The target is an ATP-dependent DNA ligase from Robinsoniella, shown here as what may be a single domain of the protein; such enzymes seal breaks in the DNA backbone.

Target sequence: MANEEYIVTGYIYKVRNIYSLVLGRYRNGRLLYKGHITLGVSAGVIKTLVPTGRNPFSILPKGNENAIWVAHQVCTVEYIPNTKGAMRQPVFKGMRLDVYPEEVEE

The binder is an antibody Fv, with its heavy chain variable domain called HC and its light chain variable domain LC. Residues are numbered sequentially along each chain as shown.

Starting binder: VH: EVKLVESGGGLGQPGGSLRLSCATSGFEFGNYIMNWARQPPGKALEWLGFIRSKEYGSTTEYSASVKGRFTISRDNSQGILYLQMNTLRAEDSATYYCARQRGRGLAYWGQGTSVTVSS VL: DVLMTQTPLSLPVSLGDQASISCRFSQSLLRSNGIIYVEWYLQKSGQSPKLLIYKTSNRASGVPDRFSGSGSGTDFTLKISRVEAEDLGVYYCFQKLKNSATFGGGTKLEIK

Predicted structure:
């Protein structure tokens, strides 16, 4: 199992109190889209997020047309790494108040 | 290419002041956390402080050894990082380095500028 | 500030030896429920430090695979599988937290 830090940039309402967080990481000062995380995300977490209305990515990533963009925060995600570096079975493990988003680098 | 060049070092007097500059090029300066560190002759590296990016308000944090005496600032339009050194002490004699942060690591360093504090 | 202890202070080796350098933190200052990362630097005589390892175990660009980093919790290690002459110098571990950062005291890797 791997535990990694990700930037929470927004959220998407799915259905019936199910939400996904929109993840990012920096690479050389550029914010890169890193997919979604749904498992472990509660409505309580969503209520703590502060909407900004501003897409932080240079190009709107596909599948995020309905995203509500938020002030950036950091979270921990637990997952099974694959040989391509993608996240398998990712689980949201909580928000991090001890890390600034600009410190979250690939 | 990323470049960092420190300047402004030299002789200082106890209780006096010096201002160091770190001229940068080859990257979007305002988007990066910048750090200062120093190394007294023959001794270990010592982290001094950092300044956050423009997006995060360019707020600063300092080591206990310099807090209250040193101030880090940045000119994002010119791409220059500063270290204002007040109330100088003999133990401030060192080579001073600026560094650009990547993640939590200090991936790019300048060549350093020497400060000597003597009577 | 987090108490950080780097050992040994001096590490005499022969070329071709394996070398191991340790960095340890005070456990009472690190009980947060976060992820702890350590960076490693090499400083050769008369030069600026060079980043070797970031996020505990990732080699920086251009760093040979004979360098490896590992550790978790309060104990972190840098290993060099086969020391070469270009590896001689002073090694530093480094930790950055949200509002602070600390270098270890350094380890001088030198020929016996």
């Amino acid at each position: 199992m791997a535990n990694e830090e990700y930037i929470v940039t927004g959220y998407i309402y799915k259905v019936r109190n199910i939400y996904s967080l929109v993840l990012g990481r920096y690479r050389n000062g550029r914010l890169l889209y890193k997919g979604h995380i749904t498992l472990g995300v509660s409505a309580g977490v969503i209520k703590t997020l502060v909407p900004t209305g501003r897409n932080p990515f240079s190009i709107l990533p596909k599948g995020n047309e309905n995203a509500i963009w938020v002030a950036h925060q950091v979270c921990t995600v637990e997952y099974i790494p694959n040989t391509k570096g993608a996240m398998r079975q990712p689980v949201f493990k909580g928000m991090r108040l001890d890390v600034y988003p600009e410190e979250v680098e690939e | 290419e990323v470049k960092l060049v420190e300047s402004g070092g030299g002789l200082g007097q106890p209780g006096g002041s010096l201002r160091l500059s770190c001229a940068t090029s080859g990257f979007e300066f305002g988007n990066y956390i910048m750090n200062w560190a120093r190394q007294p002759p023959g001794k270990a590296l010592e982290w001094l402080g950092f300044i956050r990016s423009k997006e995060y308000g360019s707020t600063t944090e300092y080591s206990a050894s310099v807090k209250g005496r040193f101030t880090i600032s940045r000119d994002n339009s010119q791409g220059i990082l500063y270290l204002q050194m007040n109330t100088l002490r003999a133990e401030d004699s060192a080579t001073y380095y600026c560094a650009r942060q990547r993640g939590r690591g200090l991936a790019y360093w300048g060549q350093g500028t020497s400060v000597t504090v003597s009577s | 500030d987090v108490l950080m202890t780097q050992t040994p202070l001096s590490l005499p080796v022969s070329l071709g030896d394996q070398a191991s350098i340790s960095c340890r933190f005070s456990q009472s200052l690190l009980r947060s429920n976060g992820i702890i990362y350590v960076e490693w630097y090499l400083q050769k005589s008369g030069q600026s430090p060079k980043l070797l390892i970031y996020k505990t175990s990732n080699r920086a660009s251009g760093v040979p695979d004979r360098f490896s980093g590992s550790g978790s919790g309060t104990d972190f290690t840098l290993k060099i599988s086969r020391v070469e002459a270009e590896d001689l110098g002073v090694y530093y571990c480094f930790q950055k937290l949200k509002n602070s950062a600390t270098f270890g005291g350094g380890t001088k890797l030198e020929i016996k």

The site is built around the target's C-terminal tail, from Y100 and P101 through E102, E103, E105 and E106. Beside it lie the strand residues E4, E5 and Y26, the loop residues N28 and G29, and a stretch including R96, L97, D98 and V99. It is strongly acidic, with R96 as a basic exception and Y100 and P101 offering less polar surface.

In the starting model, HC Y32 sits over target N28 and G29, while HC S53 and Y56 meet P101 and E102. HC R102 and R104 pair with E105 and E5. From the light chain, K55 and K96 pair with E4 and E103, and K98 lies along L97, D98 and Y100. Structures and outcomes alike are computed here, not measured, and only experiments could confirm them.

## Candidate 1: HC Y32D + G103K

Two heavy-chain loops change at once. In CDR-H1, Y32 packs on target N28 and G29 and its side chain hydrogen-bonds to their backbone. In CDR-H3, G103 has only light contact with E103 and E105. The candidate replaces the tyrosine with a short acid and the glycine with a long base.

The modelled interface deteriorates sharply, and the starting design remains the parent. Neither new side chain is placed with confidence, so no new contacts can be read. Losing the aromatic ring at 32 may contribute, but the pair cannot be separated.

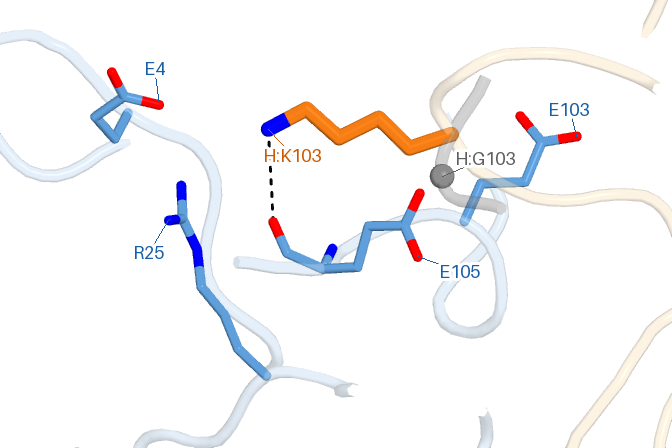
Close-up of HC G103K, with the old side chain in gray, the new one in orange and target residues E4, R25, E103 and E105 in blue. These views use one predicted model apiece and draw its polar contacts as dashes; only those that persist from model to model count as bonds in the text.

## Candidate 2: LC N33G

N33 sits in CDR-L1 and makes no steady contact with the target. The substitution removes its side chain altogether.

The calculation favors the change, and this candidate becomes the parent. G33 itself only grazes target R96. Elsewhere, HC F50 now packs on Y100 and HC R52 forms a salt bridge with E102. Those heavy-chain contacts may account for the gain, although the model doesn't show how a light-chain glycine would bring them about.

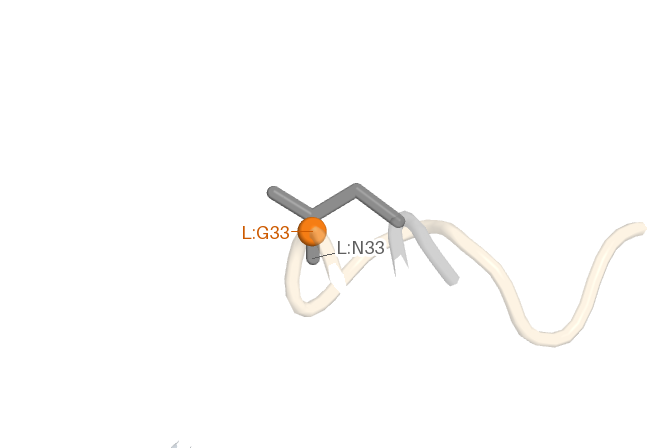
Close-up of LC N33G, where no target residue is close enough to be drawn.

## Candidate 3: HC R52G + R104L

Both substitutions remove an arginine. R52, in CDR-H2, packs on target Y100 and pairs with E102. R104, in CDR-H3, pairs with E103 and packs on V99, though it also sits near the like-charged R96.

The modelled interface deteriorates, so the parent stays. G52 retains only a faint contact with E102, and L104 packs on E103 without any charge to offer it. HC E55 also loses its hydrogen bond to Y26. Giving up two positive charges beside an acidic tail is a likely cause, with the share of each unknown.

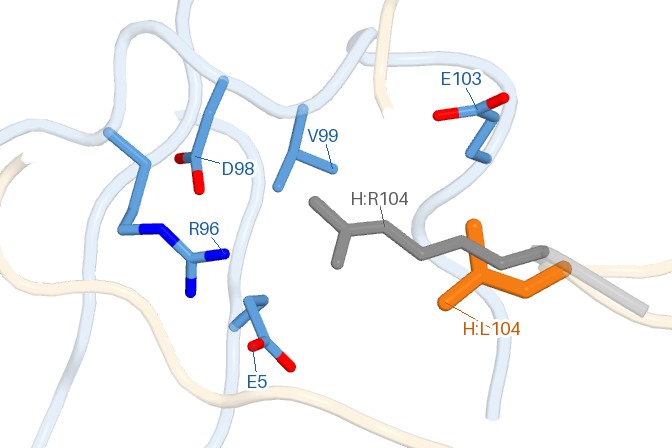
Close-up of HC R104L with target residues E5, R96, D98, V99 and E103.

## Candidate 4: HC S53L + G103R

S53 in CDR-H2 hydrogen-bonds to target E102 through both its backbone and its side chain. G103 still touches E103 and E105 only lightly. One substitution trades a small polar group for a greasy one; the other adds a long positive side chain.

The calculation strongly disfavors the pair, and the parent is unchanged. Yet R103 looks busy: it forms a salt bridge with E5, packs on E5, V99 and E103, and shares a backbone-to-backbone hydrogen bond with E103. It also comes close to R96. L53 packs on E102 but loses both hydrogen bonds, while HC Y32 loses its bond to the backbone of N28 and HC R104 its packing on V99. The new contacts may come at the expense of established ones.

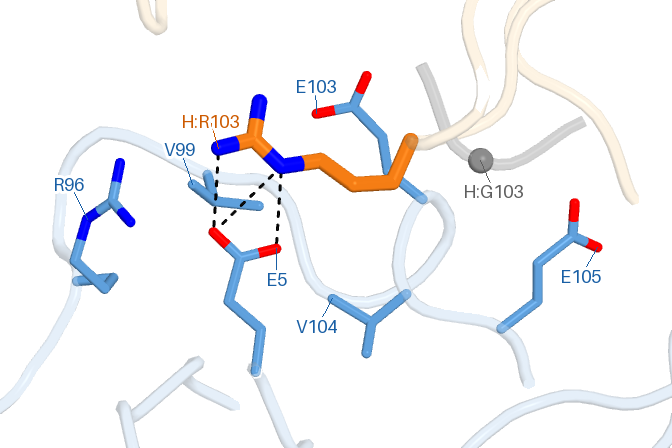
Close-up of HC G103R with target residues E5, R96, V99, E103, V104 and E105.

## Candidate 5: HC Y32E

This candidate tests CDR-H1 position 32 alone. In the parent, Y32 packs on target N28 and G29 and hydrogen-bonds to their backbone. Glutamate is flexible and negatively charged, with no ring.

The modelled interface deteriorates badly, and the parent holds. E32 finds no steady contact with the target. The likely reason is the loss of the aromatic surface that covered N28 and G29, with a negative charge a poor fit so near an acidic tail.

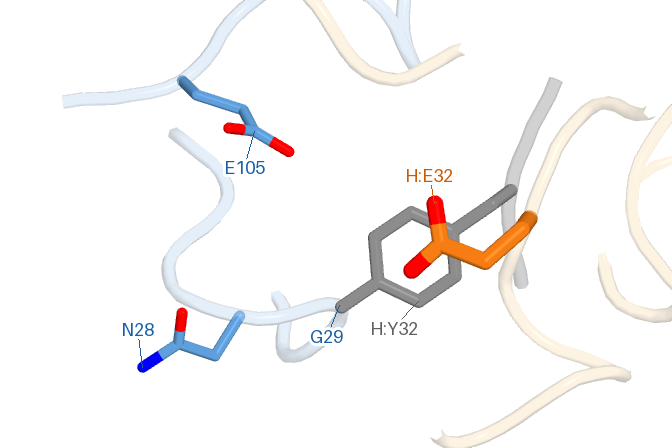
Close-up of HC Y32E with target residues N28, G29 and E105.

## Candidate 6: LC S32R + G33S

Both substitutions fall in CDR-L1. S32 has no steady target contact, and G33, already carried in the parent, just reaches target R96. The candidate adds a large positive side chain at 32 and a small polar one at 33.

This is heavily disfavored by the calculation, leaving the parent in place. R32 still reaches nothing steadily, while S33 gains a backbone hydrogen bond to R96. Across the interface, HC R52 exchanges its salt bridge with E102 for a hydrogen bond to Y100. Losing that charge pair may hurt, but the two substitutions remain entangled.

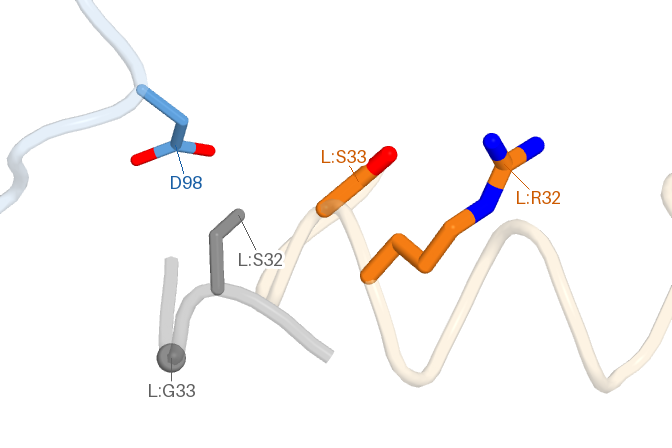
Close-up of LC S32R and G33S, with the old binder laid onto the new pose and target residue D98 drawn.

## Candidate 7: HC E55A

E55 is an acidic residue in CDR-H2, facing a mostly acidic target. Its partner is neutral, however: it hydrogen-bonds to target Y26. Alanine removes the polar group.

The modelled interface deteriorates by a wide margin, and the parent remains. A55 has no steady contact, and the loss spreads: HC F50 no longer packs on Y100, HC R52 loses its salt bridge with E102, and HC Y56 loses its hydrogen bond to Y26. Alanine cannot replace the hydrogen bond, which probably helps support this whole patch.

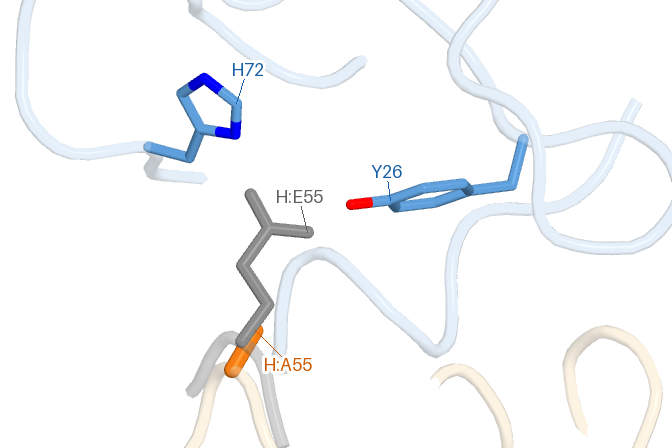
Close-up of HC E55A with target residues Y26 and H72.

## Candidate 8: LC N99D

In CDR-L3, N99 hydrogen-bonds to target Y100. Aspartate is similar in size but brings a negative charge.

The calculation favors this substitution, and the candidate becomes the new parent. D99 keeps the hydrogen bond to Y100, and no other contact is seen to change. The contacts therefore don't explain the gain; they show only that an acid is tolerated opposite this tyrosine.

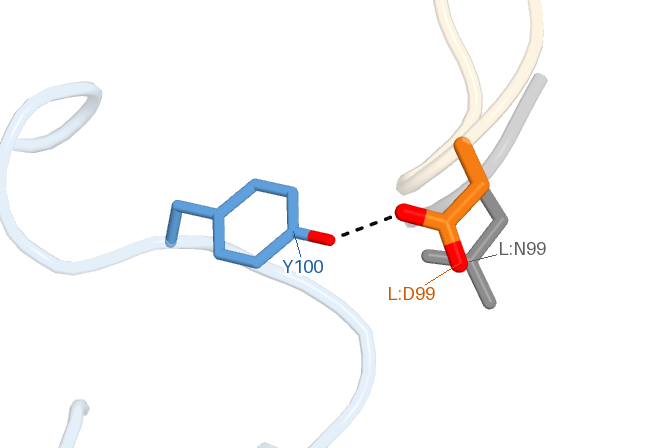
Close-up of LC N99D with target residue Y100.

## Candidate 9: HC Y56I + LC G34Y

HC Y56, in CDR-H2, hydrogen-bonds to target Y26 and H72 and packs on P101 and E102. LC G34, in CDR-L1, lies lightly against D98. One substitution removes an aromatic ring and its hydroxyl, while the other installs them where there was no side chain.

The result is a severe predicted loss, and the parent stays. Neither new residue is placed confidently. Isoleucine can fill space but cannot make the tyrosine's hydrogen bonds, a plausible part of the problem. The effect of the bulky Y34 can't be told apart from it.

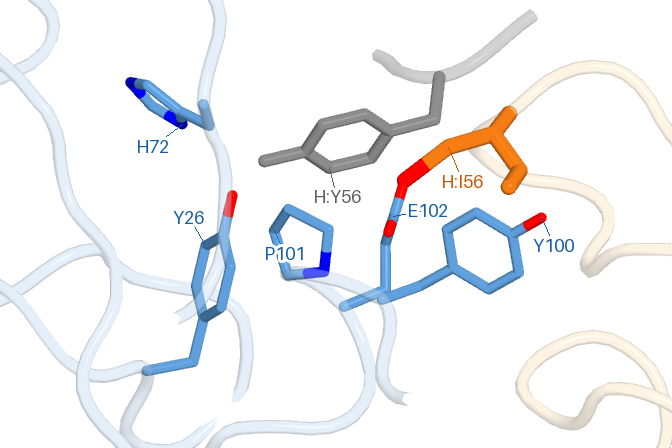
Close-up of HC Y56I with target residues Y26, H72, Y100, P101 and E102.

## Candidate 10: LC L97I

The binder's own L97, in CDR-L3, makes no steady contact with the target. Isoleucine has the same size and greasiness in a different shape.

The modelled interface is essentially unchanged, so the substitution is not carried forward. I97 now packs on target D98, and neighboring LC K98 gains a backbone-to-backbone hydrogen bond with D98. Against that, LC D99 loses its hydrogen bond to Y100. These gains and losses may roughly cancel.

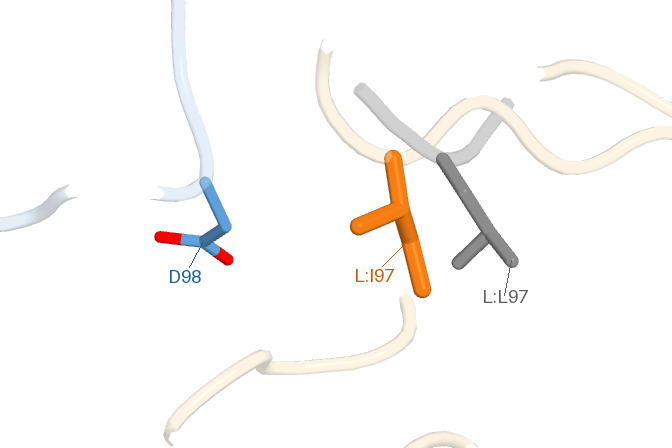
Close-up of LC L97I with target residue D98.

## Candidate 11: HC G103N

G103 returns, this time alone. The glycine in CDR-H3 lies lightly against target E103 and E105; asparagine adds a modest, uncharged polar side chain.

The calculation disfavors it, and the parent is kept. N103 packs on V99 and gains a backbone hydrogen bond to E103, but the binder shifts on the target. HC Y32 turns to E105 and gives up its hydrogen bond to the backbone of N28, while HC N31 loses its contacts with G29. HC I33 gains packing on Y100. Even a medium-sized side chain here seems to disturb the fit of CDR-H1.

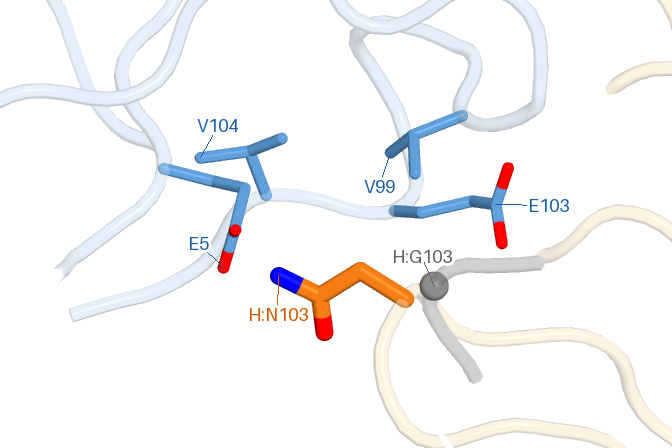
Close-up of HC G103N, with the old binder laid onto the new pose and target residues E5, V99, E103 and V104.

## Candidate 12: HC Y56M + LC K98I

HC Y56 again holds target Y26, H72, P101 and E102. LC K98, in CDR-L3, packs on D98 and Y100 and hydrogen-bonds through its side chain to the backbone of L97. Both residues give way to hydrophobic ones.

The modelled interface deteriorates greatly, and the parent stands. Neither M56 nor I98 has a reliable placement. Both substitutions discard hydrogen-bonding groups, and K98I also discards a positive charge near D98, so either could plausibly contribute.

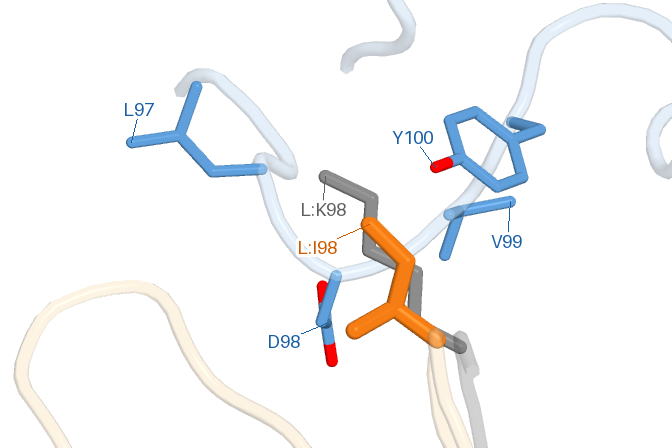
Close-up of LC K98I with target residues L97, D98, V99 and Y100.

## Candidate 13: HC G103N + LC Y37S

The asparagine at HC 103 is now paired with a change in CDR-L1, where Y37 rests lightly on target E5. Serine is much smaller and has no ring.

The pair is disfavored by the calculation, and the parent is retained. The pose shifts again. N103 packs on E103 and shares a backbone-to-backbone hydrogen bond with it, while S37 only brushes R96. HC I33, HC S53 and LC K55 gain packing on Y100, E102 and E5 respectively. HC N31 and Y32, however, lose hydrogen bonds to the backbone of G29 and N28. As with G103N alone, weaker CDR-H1 contacts may explain the loss; any effect of Y37S is unresolved.

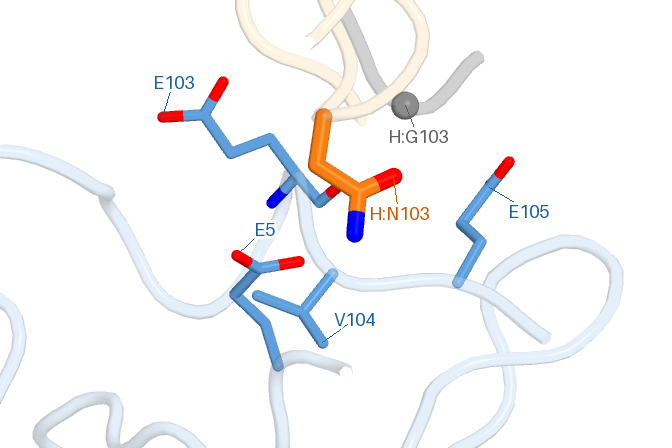
Close-up of HC G103N with target residues E5, E103, V104 and E105.

## Candidate 14: HC Y56K + LC K96R

At HC 56, lysine replaces the tyrosine that contacts target Y26, H72, P101 and E102. In CDR-L3, K96 forms a salt bridge with E103, and arginine would preserve its charge.

The predicted interface suffers a large loss, and the parent does not change. Neither residue is confidently placed. A positive charge at 56 might seem suited to nearby E102, but lysine lacks the tyrosine's ring, a likely weakness. K96R cannot be judged separately.

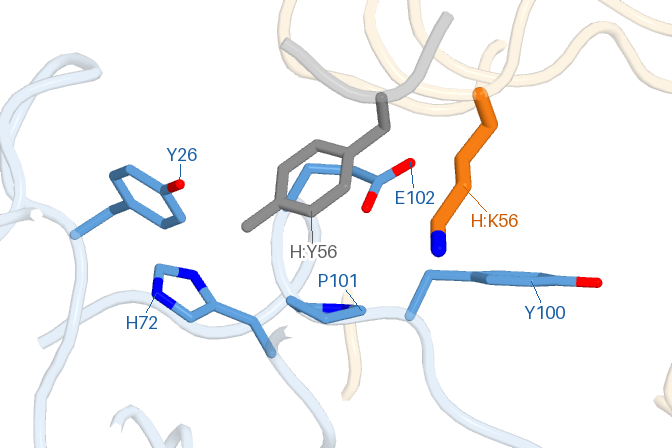
Close-up of HC Y56K with target residues Y26, H72, Y100, P101 and E102.

## Candidate 15: HC R102H + R104V

Both substitutions are in CDR-H3. R102 packs on target E105 and forms a salt bridge with it. R104 pairs with E5 and packs on V99, despite the nearby R96.

The calculation disfavors this candidate by a large margin, so the parent remains. H102 still packs on E105 and hydrogen-bonds to it, but V104 has no steady contact. LC K55 picks up a salt bridge with E5, while HC Y32 loses its packing on N28. The loss of arginine charge facing glutamates is the likely reason, with the two positions unresolved.

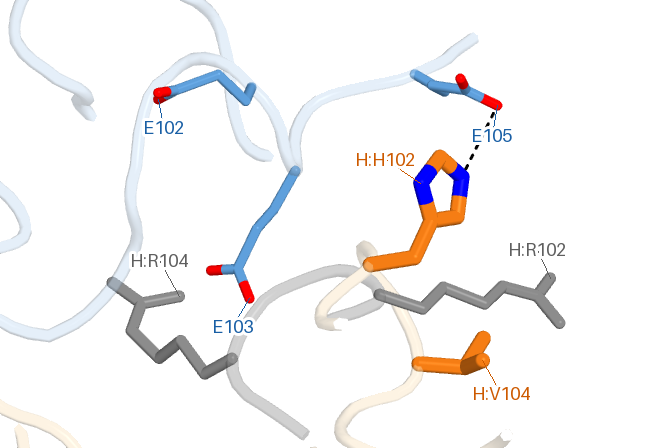
Close-up of HC R102H and R104V, with the old binder laid onto the new pose and target residues E102, E103 and E105.

## Candidate 16: HC Y32F + LC S100T

At HC 32, phenylalanine keeps the tyrosine's ring but drops its hydroxyl, and with it the hydrogen bonds to the backbone of target N28 and G29. LC S100, in CDR-L3, has no steady target contact, and threonine is only slightly larger.

The modelled interface improves, and this candidate becomes the parent. F32 still packs on N28 and G29, while T100 touches nothing steadily. The ring appears able to serve without the hydroxyl, but the gain belongs to the pair.

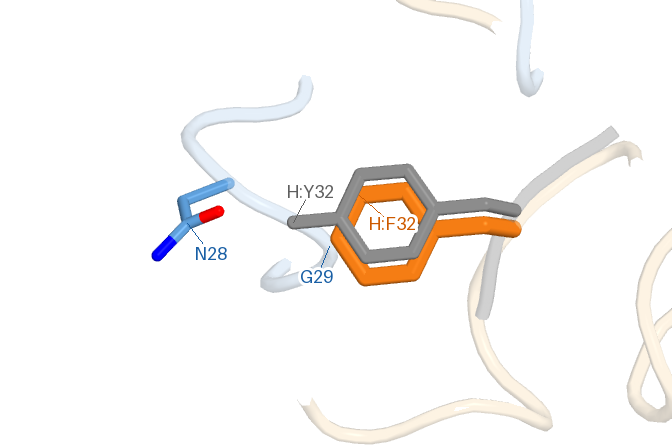
Close-up of HC Y32F with target residues N28 and G29.

## Candidate 17: HC Y56D

Position 56 is now changed alone. Y56 hydrogen-bonds to target Y26 and H72 and packs on H72, P101 and E102. Aspartate is small and negatively charged.

The modelled interface deteriorates severely, and the parent is kept. D56 has no dependable placement. It lacks the aromatic surface and puts a negative charge near E102, both likely to be unfavorable.

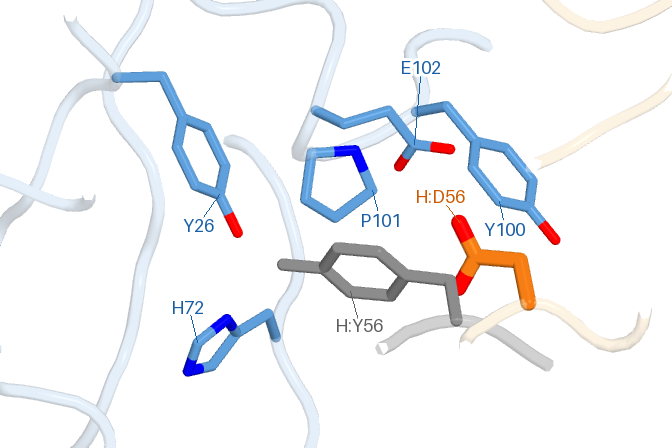
Close-up of HC Y56D with target residues Y26, H72, Y100, P101 and E102.

## Candidate 18: HC I33K

I33, in CDR-H1, packs on target E102 and E103. Lysine offers a positive charge to the same two acids.

The calculation strongly disfavors the swap, and the parent stands. K33 does form salt bridges with E102 and E103, and HC G103 and LC Y37 gain hydrogen bonds to E105 and E5. But HC F50 loses its packing on Y100, HC Y56 its packing on H72, and LC K98 its hydrogen bond to the backbone of L97. The new charge pairs probably don't repay those losses.

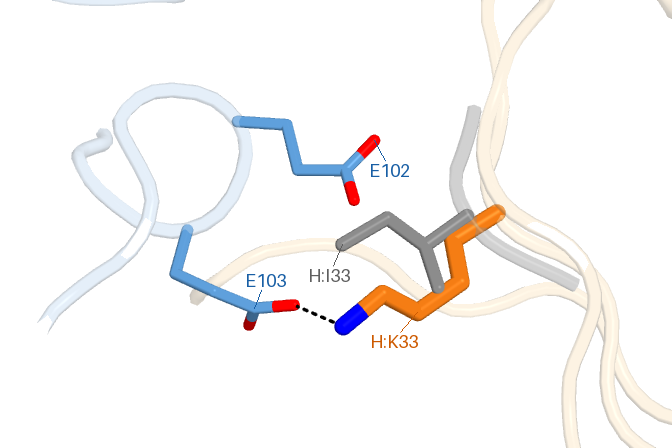
Close-up of HC I33K with target residues E102 and E103.

## The design that remains

The overall best is the candidate from HC Y32F + LC S100T, which also carries LC N33G and N99D. The calculation favors it by a large margin over the starting design, and its interface is modelled with confidence.

Final binder: VH: EVKLVESGGGLGQPGGSLRLSCATSGFEFGNFIMNWARQPPGKALEWLGFIRSKEYGSTTEYSASVKGRFTISRDNSQGILYLQMNTLRAEDSATYYCARQRGRGLAYWGQGTSVTVSS VL: DVLMTQTPLSLPVSLGDQASISCRFSQSLLRSGGIIYVEWYLQKSGQSPKLLIYKTSNRASGVPDRFSGSGSGTDFTLKISRVEAEDLGVYYCFQKLKDTATFGGGTKLEIK

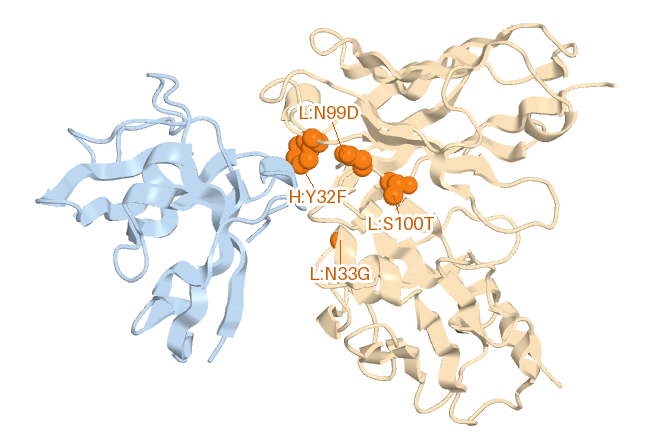
The whole final complex, with the target in pale blue, the binder in pale orange and the side chains that differ from the start as orange spheres.

## What this target wants from a binder

The predictions favor a binder that answers the acidic tail with well-placed positive charge while keeping a few uncharged contacts intact. HC R52, R102 and R104 and LC K55, K96 and K98 supply that charge in the final model. Replacing the arginines in pairs is disfavored, though no single one is isolated. More charge is not automatically better: HC I33K gains salt bridges and still fares far worse, so position 33 is best left hydrophobic.

HC 56 calls for tyrosine. Isoleucine, methionine, lysine and aspartate all fare far worse there, and aspartate does so on its own. HC 32 seems to want an aromatic ring over N28 and G29: glutamate alone is strongly disfavored, while phenylalanine appears in a favored pair. HC E55 deserves its place despite its charge, because it reaches Y26 rather than an acid.

HC 103 is best kept as glycine, since asparagine alone is disfavored and the larger basic residues appear only in pairs that fare far worse. HC S53 hydrogen-bonds to E102 and is worth keeping, though its replacement was never tested alone.

On the light chain, glycine at 33 and aspartate at 99 are each favored on their own, for reasons the contacts leave largely open. LC 97 accepts leucine or isoleucine about equally. Above all, the predictions advise against judging a substitution by its own new contacts alone: several that gain them lose more elsewhere.